Nanobody substitutions against a Fabaceae cysteine proteinase inhibitor

The target is a cysteine proteinase inhibitor from Fabaceae.

Target sequence: MAALGGFTDITGAQNSIDIENLARFAVDEHNKKENAVLEFVRVISAKKQVVSGTLYYITLEANDGVTKKVYETKVLEKPWLNIKEVQEFKPITVAVNPLSVTV

Starting nanobody, numbered sequentially along the chain: QVQLVETGGGLVQAGGSLRLSCAASGNTLSLYDMGWFRQAPGKQRELVAAITTRGSINYADSVKGRFTISRDNTKGSVYLQMNSLKPEDTAVYYCAALPAGLDPNPEMYWGRGTQVTVSS

In silico complex, binder last:
Amino acid sequence: MAALGGFTDITGAQNSIDIENLARFAVDEHNKKENAVLEFVRVISAKKQVVSGTLYYITLEANDGVTKKVYETKVLEKPWLNIKEVQEFKPITVAVNPLSVTV
Amino acid sequence: QVQLVETGGGLVQAGGSLRLSCAASGNTLSLYDMGWFRQAPGKQRELVAAITTRGSINYADSVKGRFTISRDNTKGSVYLQMNSLKPEDTAVYYCAALPAGLDPNPEMYWGRGTQVTVSS
């Protein structure tokens, strides 16, 4: 479980209620910011980086009203402030390993 | 590297208002997440309000709707507007700053505190 470049993969992220809650938070914040209507589907994977807080990199699936798409989001959690911030939310096109996406 | 000085505390009757100010010197305030904490005698220090460098804000449930945090990076100041004060708000209030960068072990800076006393 070495932190290569400061990142640590989160084993079992797809079944973690804590990671799911962060992912839902990111989808909700994205919808508010962009006036979007994404519907959270599931977490695919996640990793984290300890910074001034913890930065989570979450790969998730959401329905955009037409199809299910895969997104990558960065969520910064700052426990001393009890704050979560979505720093990035973007669709992923071809960088995802298709064989690792199946649950 | 940042020095914090709180002002604006004092004695006020329940239902009253106070405005706390936290002046920062020694470094650029825009590099820090800022918070107000309070500690009553015999109690643990608790977060009251926080504002990040990106402007995200959090309040303790006990103060939501009554307190407002703001920051003015140009003046290097953070404020806490406290309305509808209750006796349970009586405490020493501390301003705190935490560097918001990539440092995994950042040092938190604290002010000296200012006393707020709310009489019934």

All structures here are modelled, so read every effect on binding as a prediction rather than a measurement.

1. The threonine 52 to valine mutant, in CDR2, is set against the starting design, and its predicted binding is inferior. Valine keeps threonine's shape but lacks its hydroxyl. Neither design has a reliable placement on the target, so contacts cannot explain the difference.

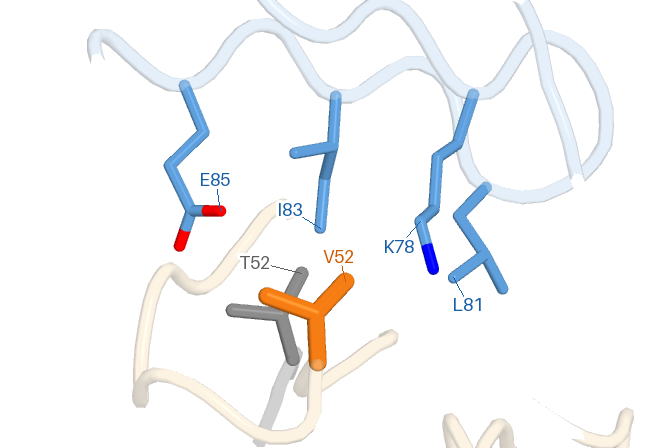
Threonine 52 to valine near target Lys78, Leu81, Ile83 and Glu85, with the old side chain gray, the new one orange and target residues blue. In every panel, a dashed line is a polar contact in that particular model; the text goes by what most predictions agree on, which may be fewer bonds.

2. Computed for serine 56 to aspartate, also in CDR2: weaker binding than the starting design. A small neutral hydrogen-bond donor gives way to a negative charge, but the binder's position remains too uncertain to identify a lost contact.

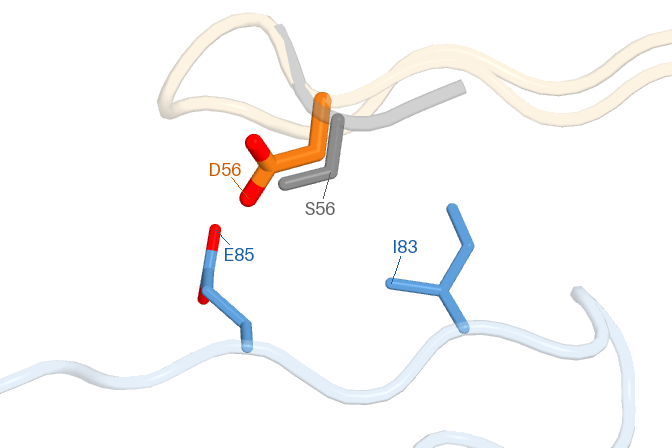
Serine 56 to aspartate near target Ile83 and Glu85.

3. The leucine 102 to aspartate form, changed in CDR3, is predicted to grip the target more tightly and becomes the current lead. The binder now settles into a definite position, with Asp102 grazing target Val50, Val51 and Ser52. With so little contact, the short polar side chain may help mainly by shaping the loop.

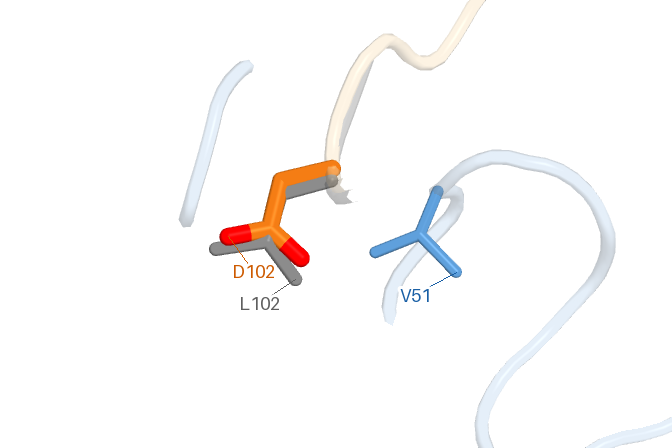
Leucine 102 to aspartate beside target Val51.

4. The modelled complex with alanine 50 to phenylalanine holds together far less tightly than the current lead. Ala50 in CDR2 rests against target Leu81, whereas the mutant cannot be placed reliably. That spot probably has room for a methyl group and little more.

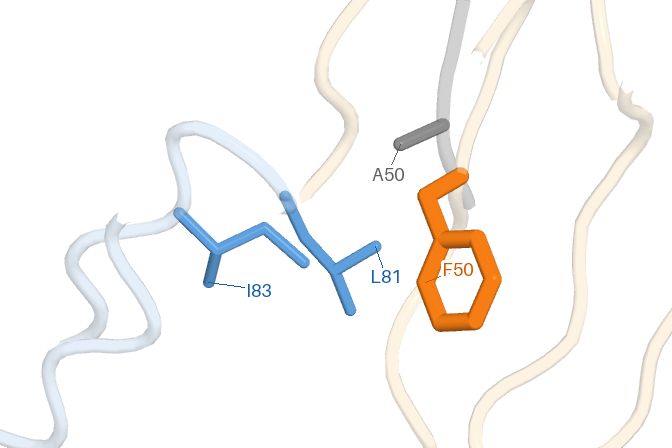
Alanine 50 to phenylalanine near target Leu81 and Ile83.

5. Under proline 106 to alanine, predicted affinity goes down sharply. Pro106 in CDR3 lies against target Ser52, and without it there is no dependable binding arrangement. Proline's ring restricts the backbone, so it may hold the loop in shape as well as supplying a contact.

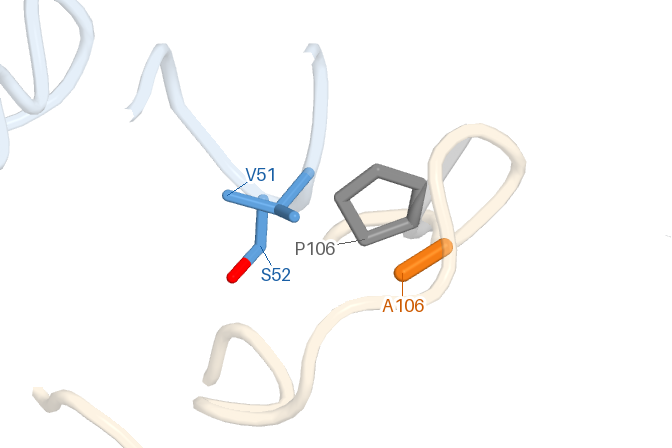
Proline 106 to alanine near target Val51 and Ser52.

6. Leucine 98 to arginine, in CDR3, brings a computed gain in complex formation and is carried forward. Both side chains lean on target Trp80, so the contacts alone do not explain it. Arginine's long chain and flat, positive tip often suit an aromatic ring, which may matter here.

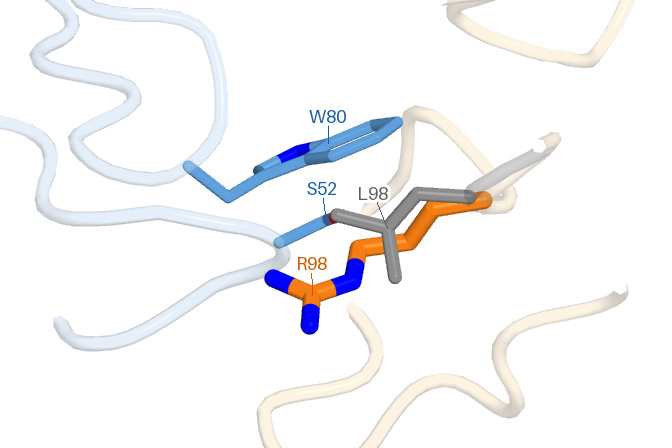
Leucine 98 to arginine near target Ser52 and Trp80.

7. Compared with the current lead, aspartate 103 to threonine shows superior predicted binding and is kept. This CDR3 position retains its backbone hydrogen bond to the backbone of target Ser52, while binder Asn105 gains a similar bond with target Val51. Threonine favors extended backbones and may help the loop line up along this stretch.

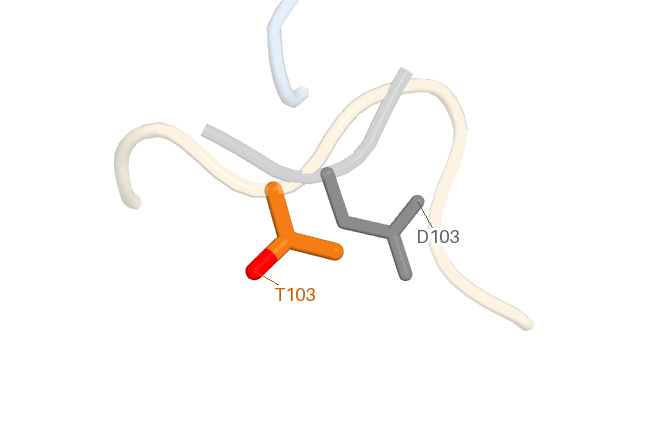
Aspartate 103 to threonine, with no target residue close enough to draw.

8. Computed for aspartate 33 to phenylalanine together with proline 106 to histidine: much weaker binding. In the lead, CDR1's Asp33 forms a salt bridge with target Lys78 and contacts target Leu81, while Pro106 meets target Ser52. The mutant has no trustworthy placement, and losing either the charge pair or the rigid ring could be responsible.

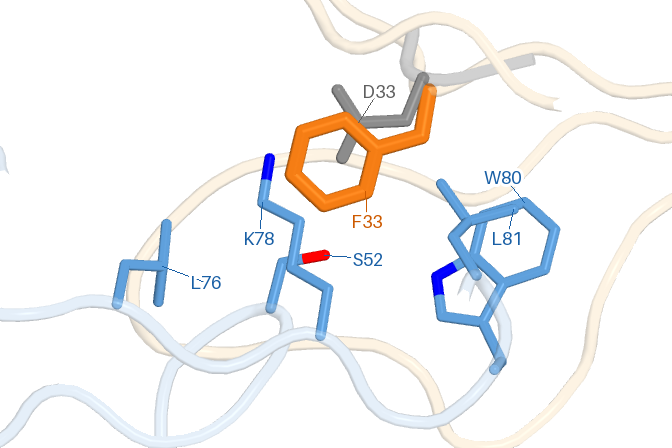
Aspartate 33 to phenylalanine, overlaid on the earlier pose, near target Ser52, Leu76, Lys78, Trp80 and Leu81.

9. The proline 104 to isoleucine form is expected to grip the target less tightly. Pro104 in CDR3 sits against target Leu4 and Val50, while isoleucine keeps Leu4 but trades Val50 for Gly5. Being hydrophobic is apparently not enough, and proline's compact shape may fit Val50 better.

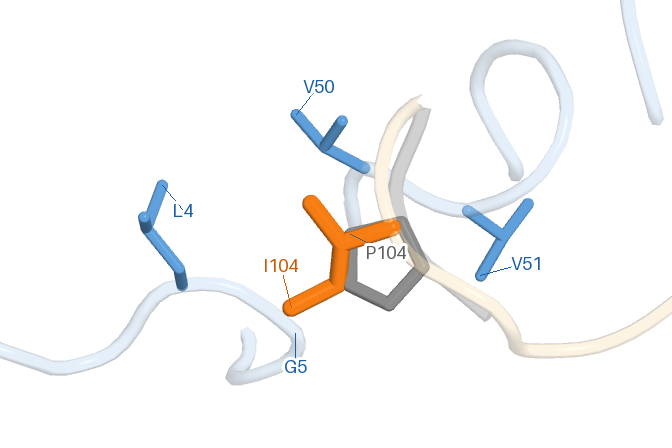
Proline 104 to isoleucine near target Leu4, Gly5, Val50 and Val51.

10. The complex with aspartate 33 to methionine and alanine 100 to serine is predicted to be far looser than the current lead, and its arrangement is uncertain. Methionine cannot replace the salt bridge to target Lys78, whereas Ala100 in CDR3 only brushes target Ser52 and Lys78. The lost charge is the likelier cause, though the effects are not separated.

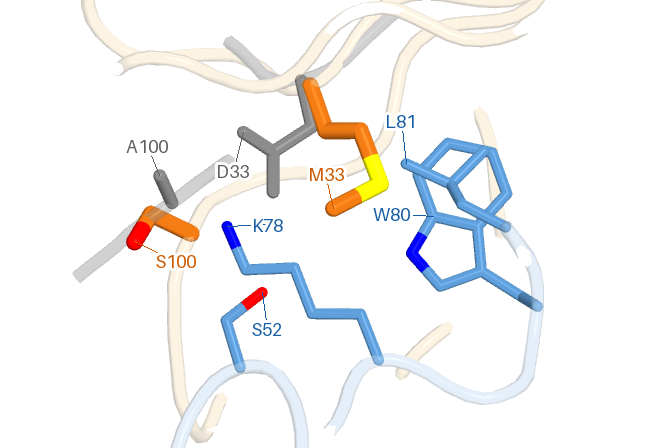
Aspartate 33 to methionine and alanine 100 to serine, overlaid on the earlier pose, near target Ser52, Lys78, Trp80 and Leu81.

11. Under alanine 50 to threonine plus threonine 103 to asparagine, modelled affinity drops steeply. The lead has Ala50 against target Leu81 and Thr103 bonded through its backbone to target Ser52, but this mutant finds no convincing position. A branched residue may crowd Leu81, asparagine may reshape CDR3, or both.

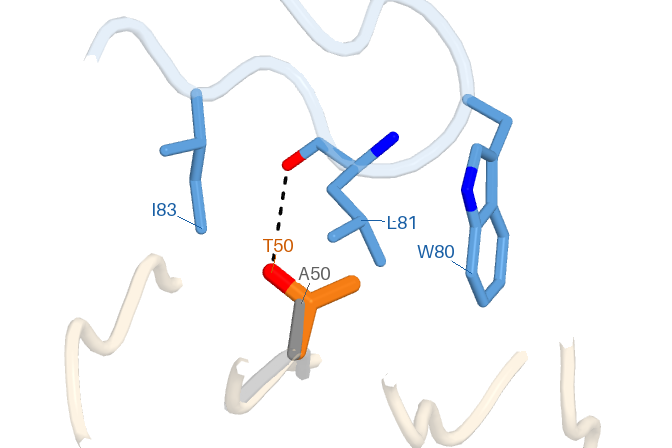
Alanine 50 to threonine near target Trp80, Leu81 and Ile83.

12. Alanine 50 to tyrosine causes a large predicted loss in complex formation. As with phenylalanine, a defined contact with target Leu81 gives way to an unresolved arrangement. Both rings behave alike, which points to size as the problem.

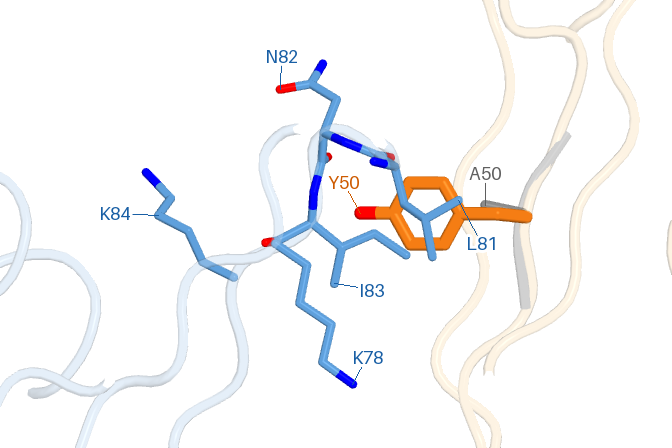
Alanine 50 to tyrosine, overlaid on the earlier pose, near target Lys78, Leu81, Asn82, Ile83 and Lys84.

13. The mutant with glycine 35 to threonine and aspartate 102 to glutamate is inferior to the current lead in predicted binding. Gly35 in CDR1 skims target Trp80 and Leu81, while threonine skims only Leu81, and binder Phe37 loses its packing with Trp80. Glu102 keeps the same faint contact with target Val50 and Val51. Added bulk at 35 may disturb the Trp80 site, but the longer acid could also contribute.

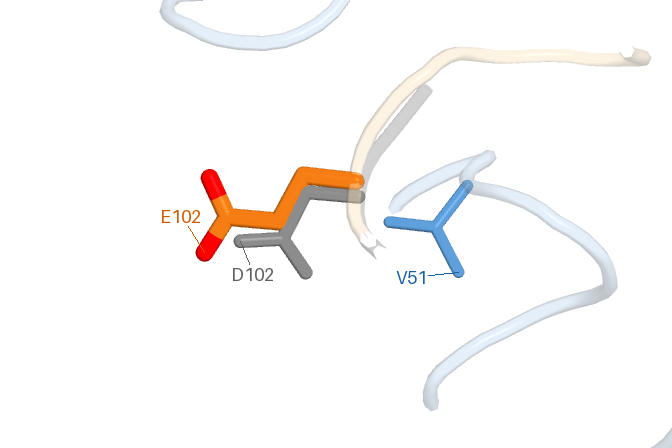
Aspartate 102 to glutamate beside target Val51.

14. Computed for isoleucine 57 to leucine with alanine 96 to methionine: tighter binding, making this the current lead. CDR2 position 57 stays in marginal contact with target Ile83. In CDR3, Ala96 only grazes target Trp80, while the longer methionine also reaches Leu81. Binder Asn58 gains contact with target Asn82, and binder Phe37 leaves Trp80. The pair may seat this hydrophobic patch better, though neither substitution can take sole credit.

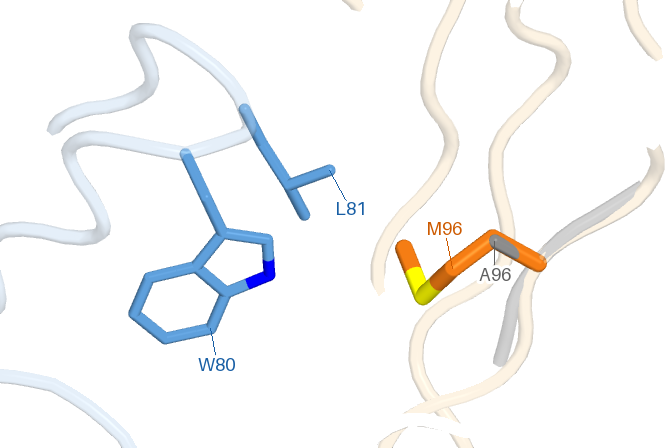
Alanine 96 to methionine near target Trp80 and Leu81.

15. The form carrying aspartate 33 to leucine and aspartate 102 to tryptophan has a much weaker predicted grip and no reliable placement. Leucine cannot pair with target Lys78's charge, and tryptophan puts a large ring where Asp102 only brushes target Met1, Val50 and Val51. Either could be costly.

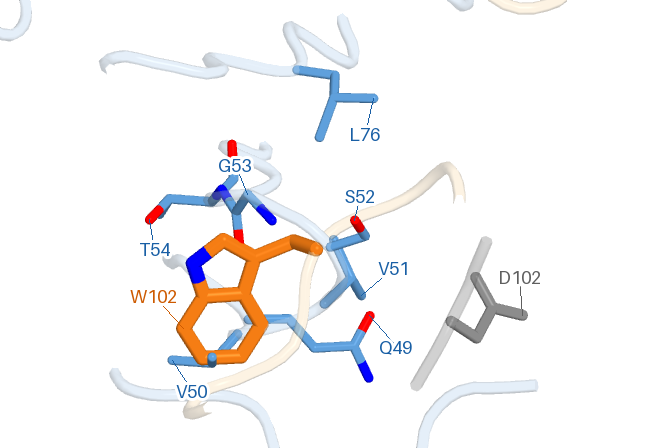
Aspartate 102 to tryptophan, overlaid on the earlier pose, near target Gln49, Val50, Val51, Ser52, Gly53, Thr54 and Leu76.

16. The modelled complex with proline 106 to histidine alone is far less tight than the current lead. Histidine keeps the contact with target Ser52 and adds Val51, but its neighbors pay for it. Thr103 and Asn105 lose their backbone bonds to target Ser52 and Val51, and Pro104 comes off target Val50. Together with the alanine result, this suggests that Pro106 organizes the loop.

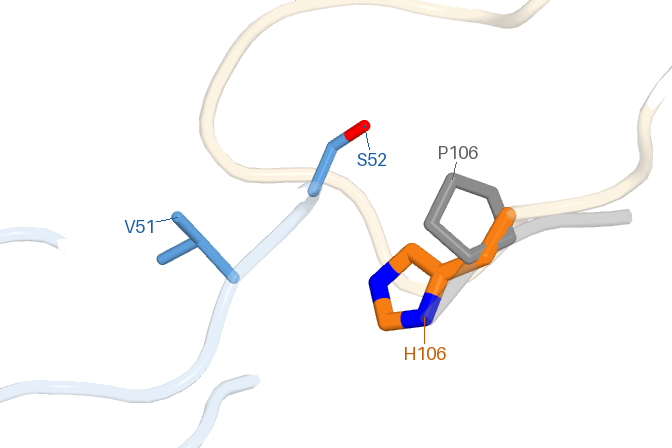
Proline 106 to histidine near target Val51 and Ser52.

17. Under glycine 101 to leucine, expected affinity falls a long way. The backbone hydrogen bond from this CDR3 position to target Ser52 survives, so the contacts offer no explanation. The loop may need a backbone angle that comes easily only to glycine.

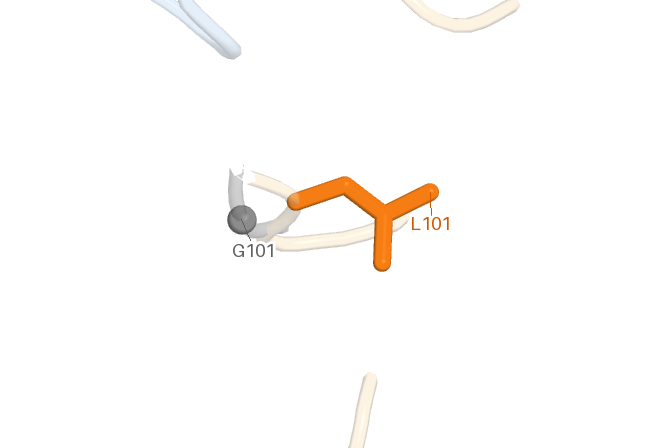
Glycine 101 to leucine, with no target residue close enough to draw.

18. Arginine 98 to glutamine with threonine 103 to methionine gives a large computed loss, despite new contacts. Gln98 stays on target Trp80, reaches Ser52 and hydrogen-bonds to Lys78 and Trp80. Met103 keeps its backbone bond to target Ser52 and adds another. Binder Phe37 and Met96 close on target Leu81, and binder Arg54 bonds to the backbone of target Gln87. However, binder Asp33 loses its packing against target Lys78 and Leu81, as does binder Thr52 against target Glu85. The binder seems to shift into a poorer fit, and either substitution could drive that.

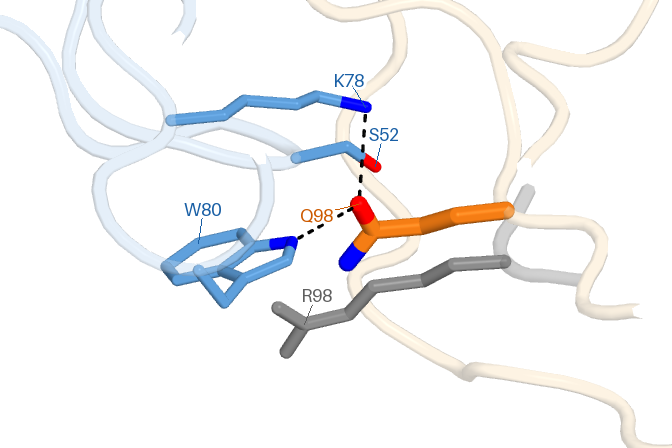
Arginine 98 to glutamine near target Ser52, Lys78 and Trp80.

19. The mutant with methionine 96 to alanine and aspartate 102 to threonine shows inferior predicted binding to the current lead. Ala96 no longer reaches target Leu81, and Thr102 lightly meets target Val50, Val51 and Ser52 but leaves Met1. Binder Phe37 returns to target Trp80, and binder Asn58 loses target Asn82. This reverses the shifts in mutant 14, suggesting they follow position 96, although Thr102 may share in the loss.

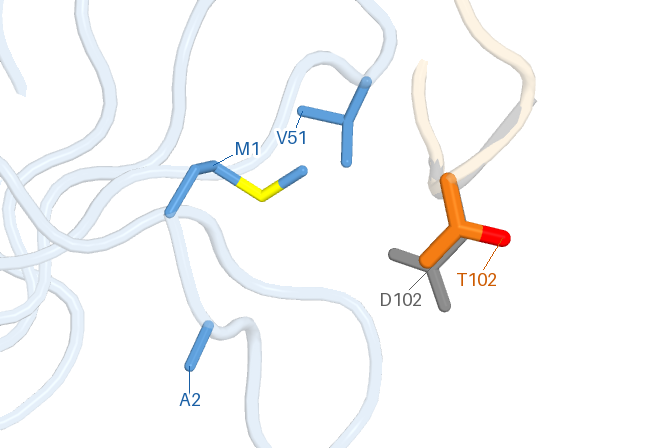
Aspartate 102 to threonine near target Met1, Ala2 and Val51.

The best design overall is mutant 14, with a well-defined modelled interface and far better predicted binding than the start. It carries isoleucine 57 to leucine, alanine 96 to methionine, leucine 98 to arginine, leucine 102 to aspartate and aspartate 103 to threonine.

Final sequence: QVQLVETGGGLVQAGGSLRLSCAASGNTLSLYDMGWFRQAPGKQRELVAAITTRGSLNYADSVKGRFTISRDNTKGSVYLQMNSLKPEDTAVYYCMARPAGDTPNPEMYWGRGTQVTVSS

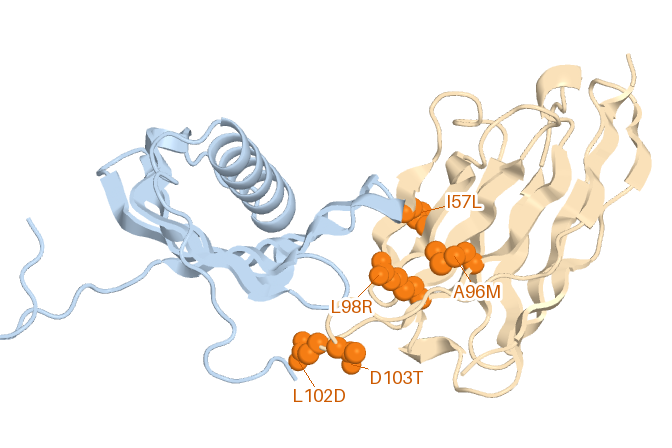
The final complex, with the target pale blue, the binder pale orange and side chains that differ from the start as orange spheres.

Along target Val50 to Ser52, the predictions favor a well-shaped CDR3 that binds largely through its backbone. Binder Pro99, Gly101 and Thr103 hydrogen-bond to Ser52, and Asn105 to Val51. Keep glycine at 101, a short acid at 102, threonine at 103 and prolines at 104 and 106.

Around target Lys78, Trp80 and Leu81, they favor a charge partner and closely fitted packing. Binder Asp33 supplies the salt bridge, although it is never changed alone. Long side chains, Arg98 and Met108, lie against Trp80, while framework Leu47 and the small Ala50 meet Leu81. Met96 with Leu57 is the preferred pairing nearby.

From target Asn82 to Gln87, the model favors polar CDR2 residues. Binder Thr52 and Ser56 hydrogen-bond to Glu85, Arg54 forms a salt bridge with it, and Asn58 lies against Asn82 and Ile83 while bonding to Leu81's backbone. That may explain the early losses from valine at 52 and aspartate at 56.

The predictions argue against bulk at binder position 50, hydrophobic replacements for Asp33, negative charge beside target Glu85, and new contacts that come at the expense of CDR3's shape.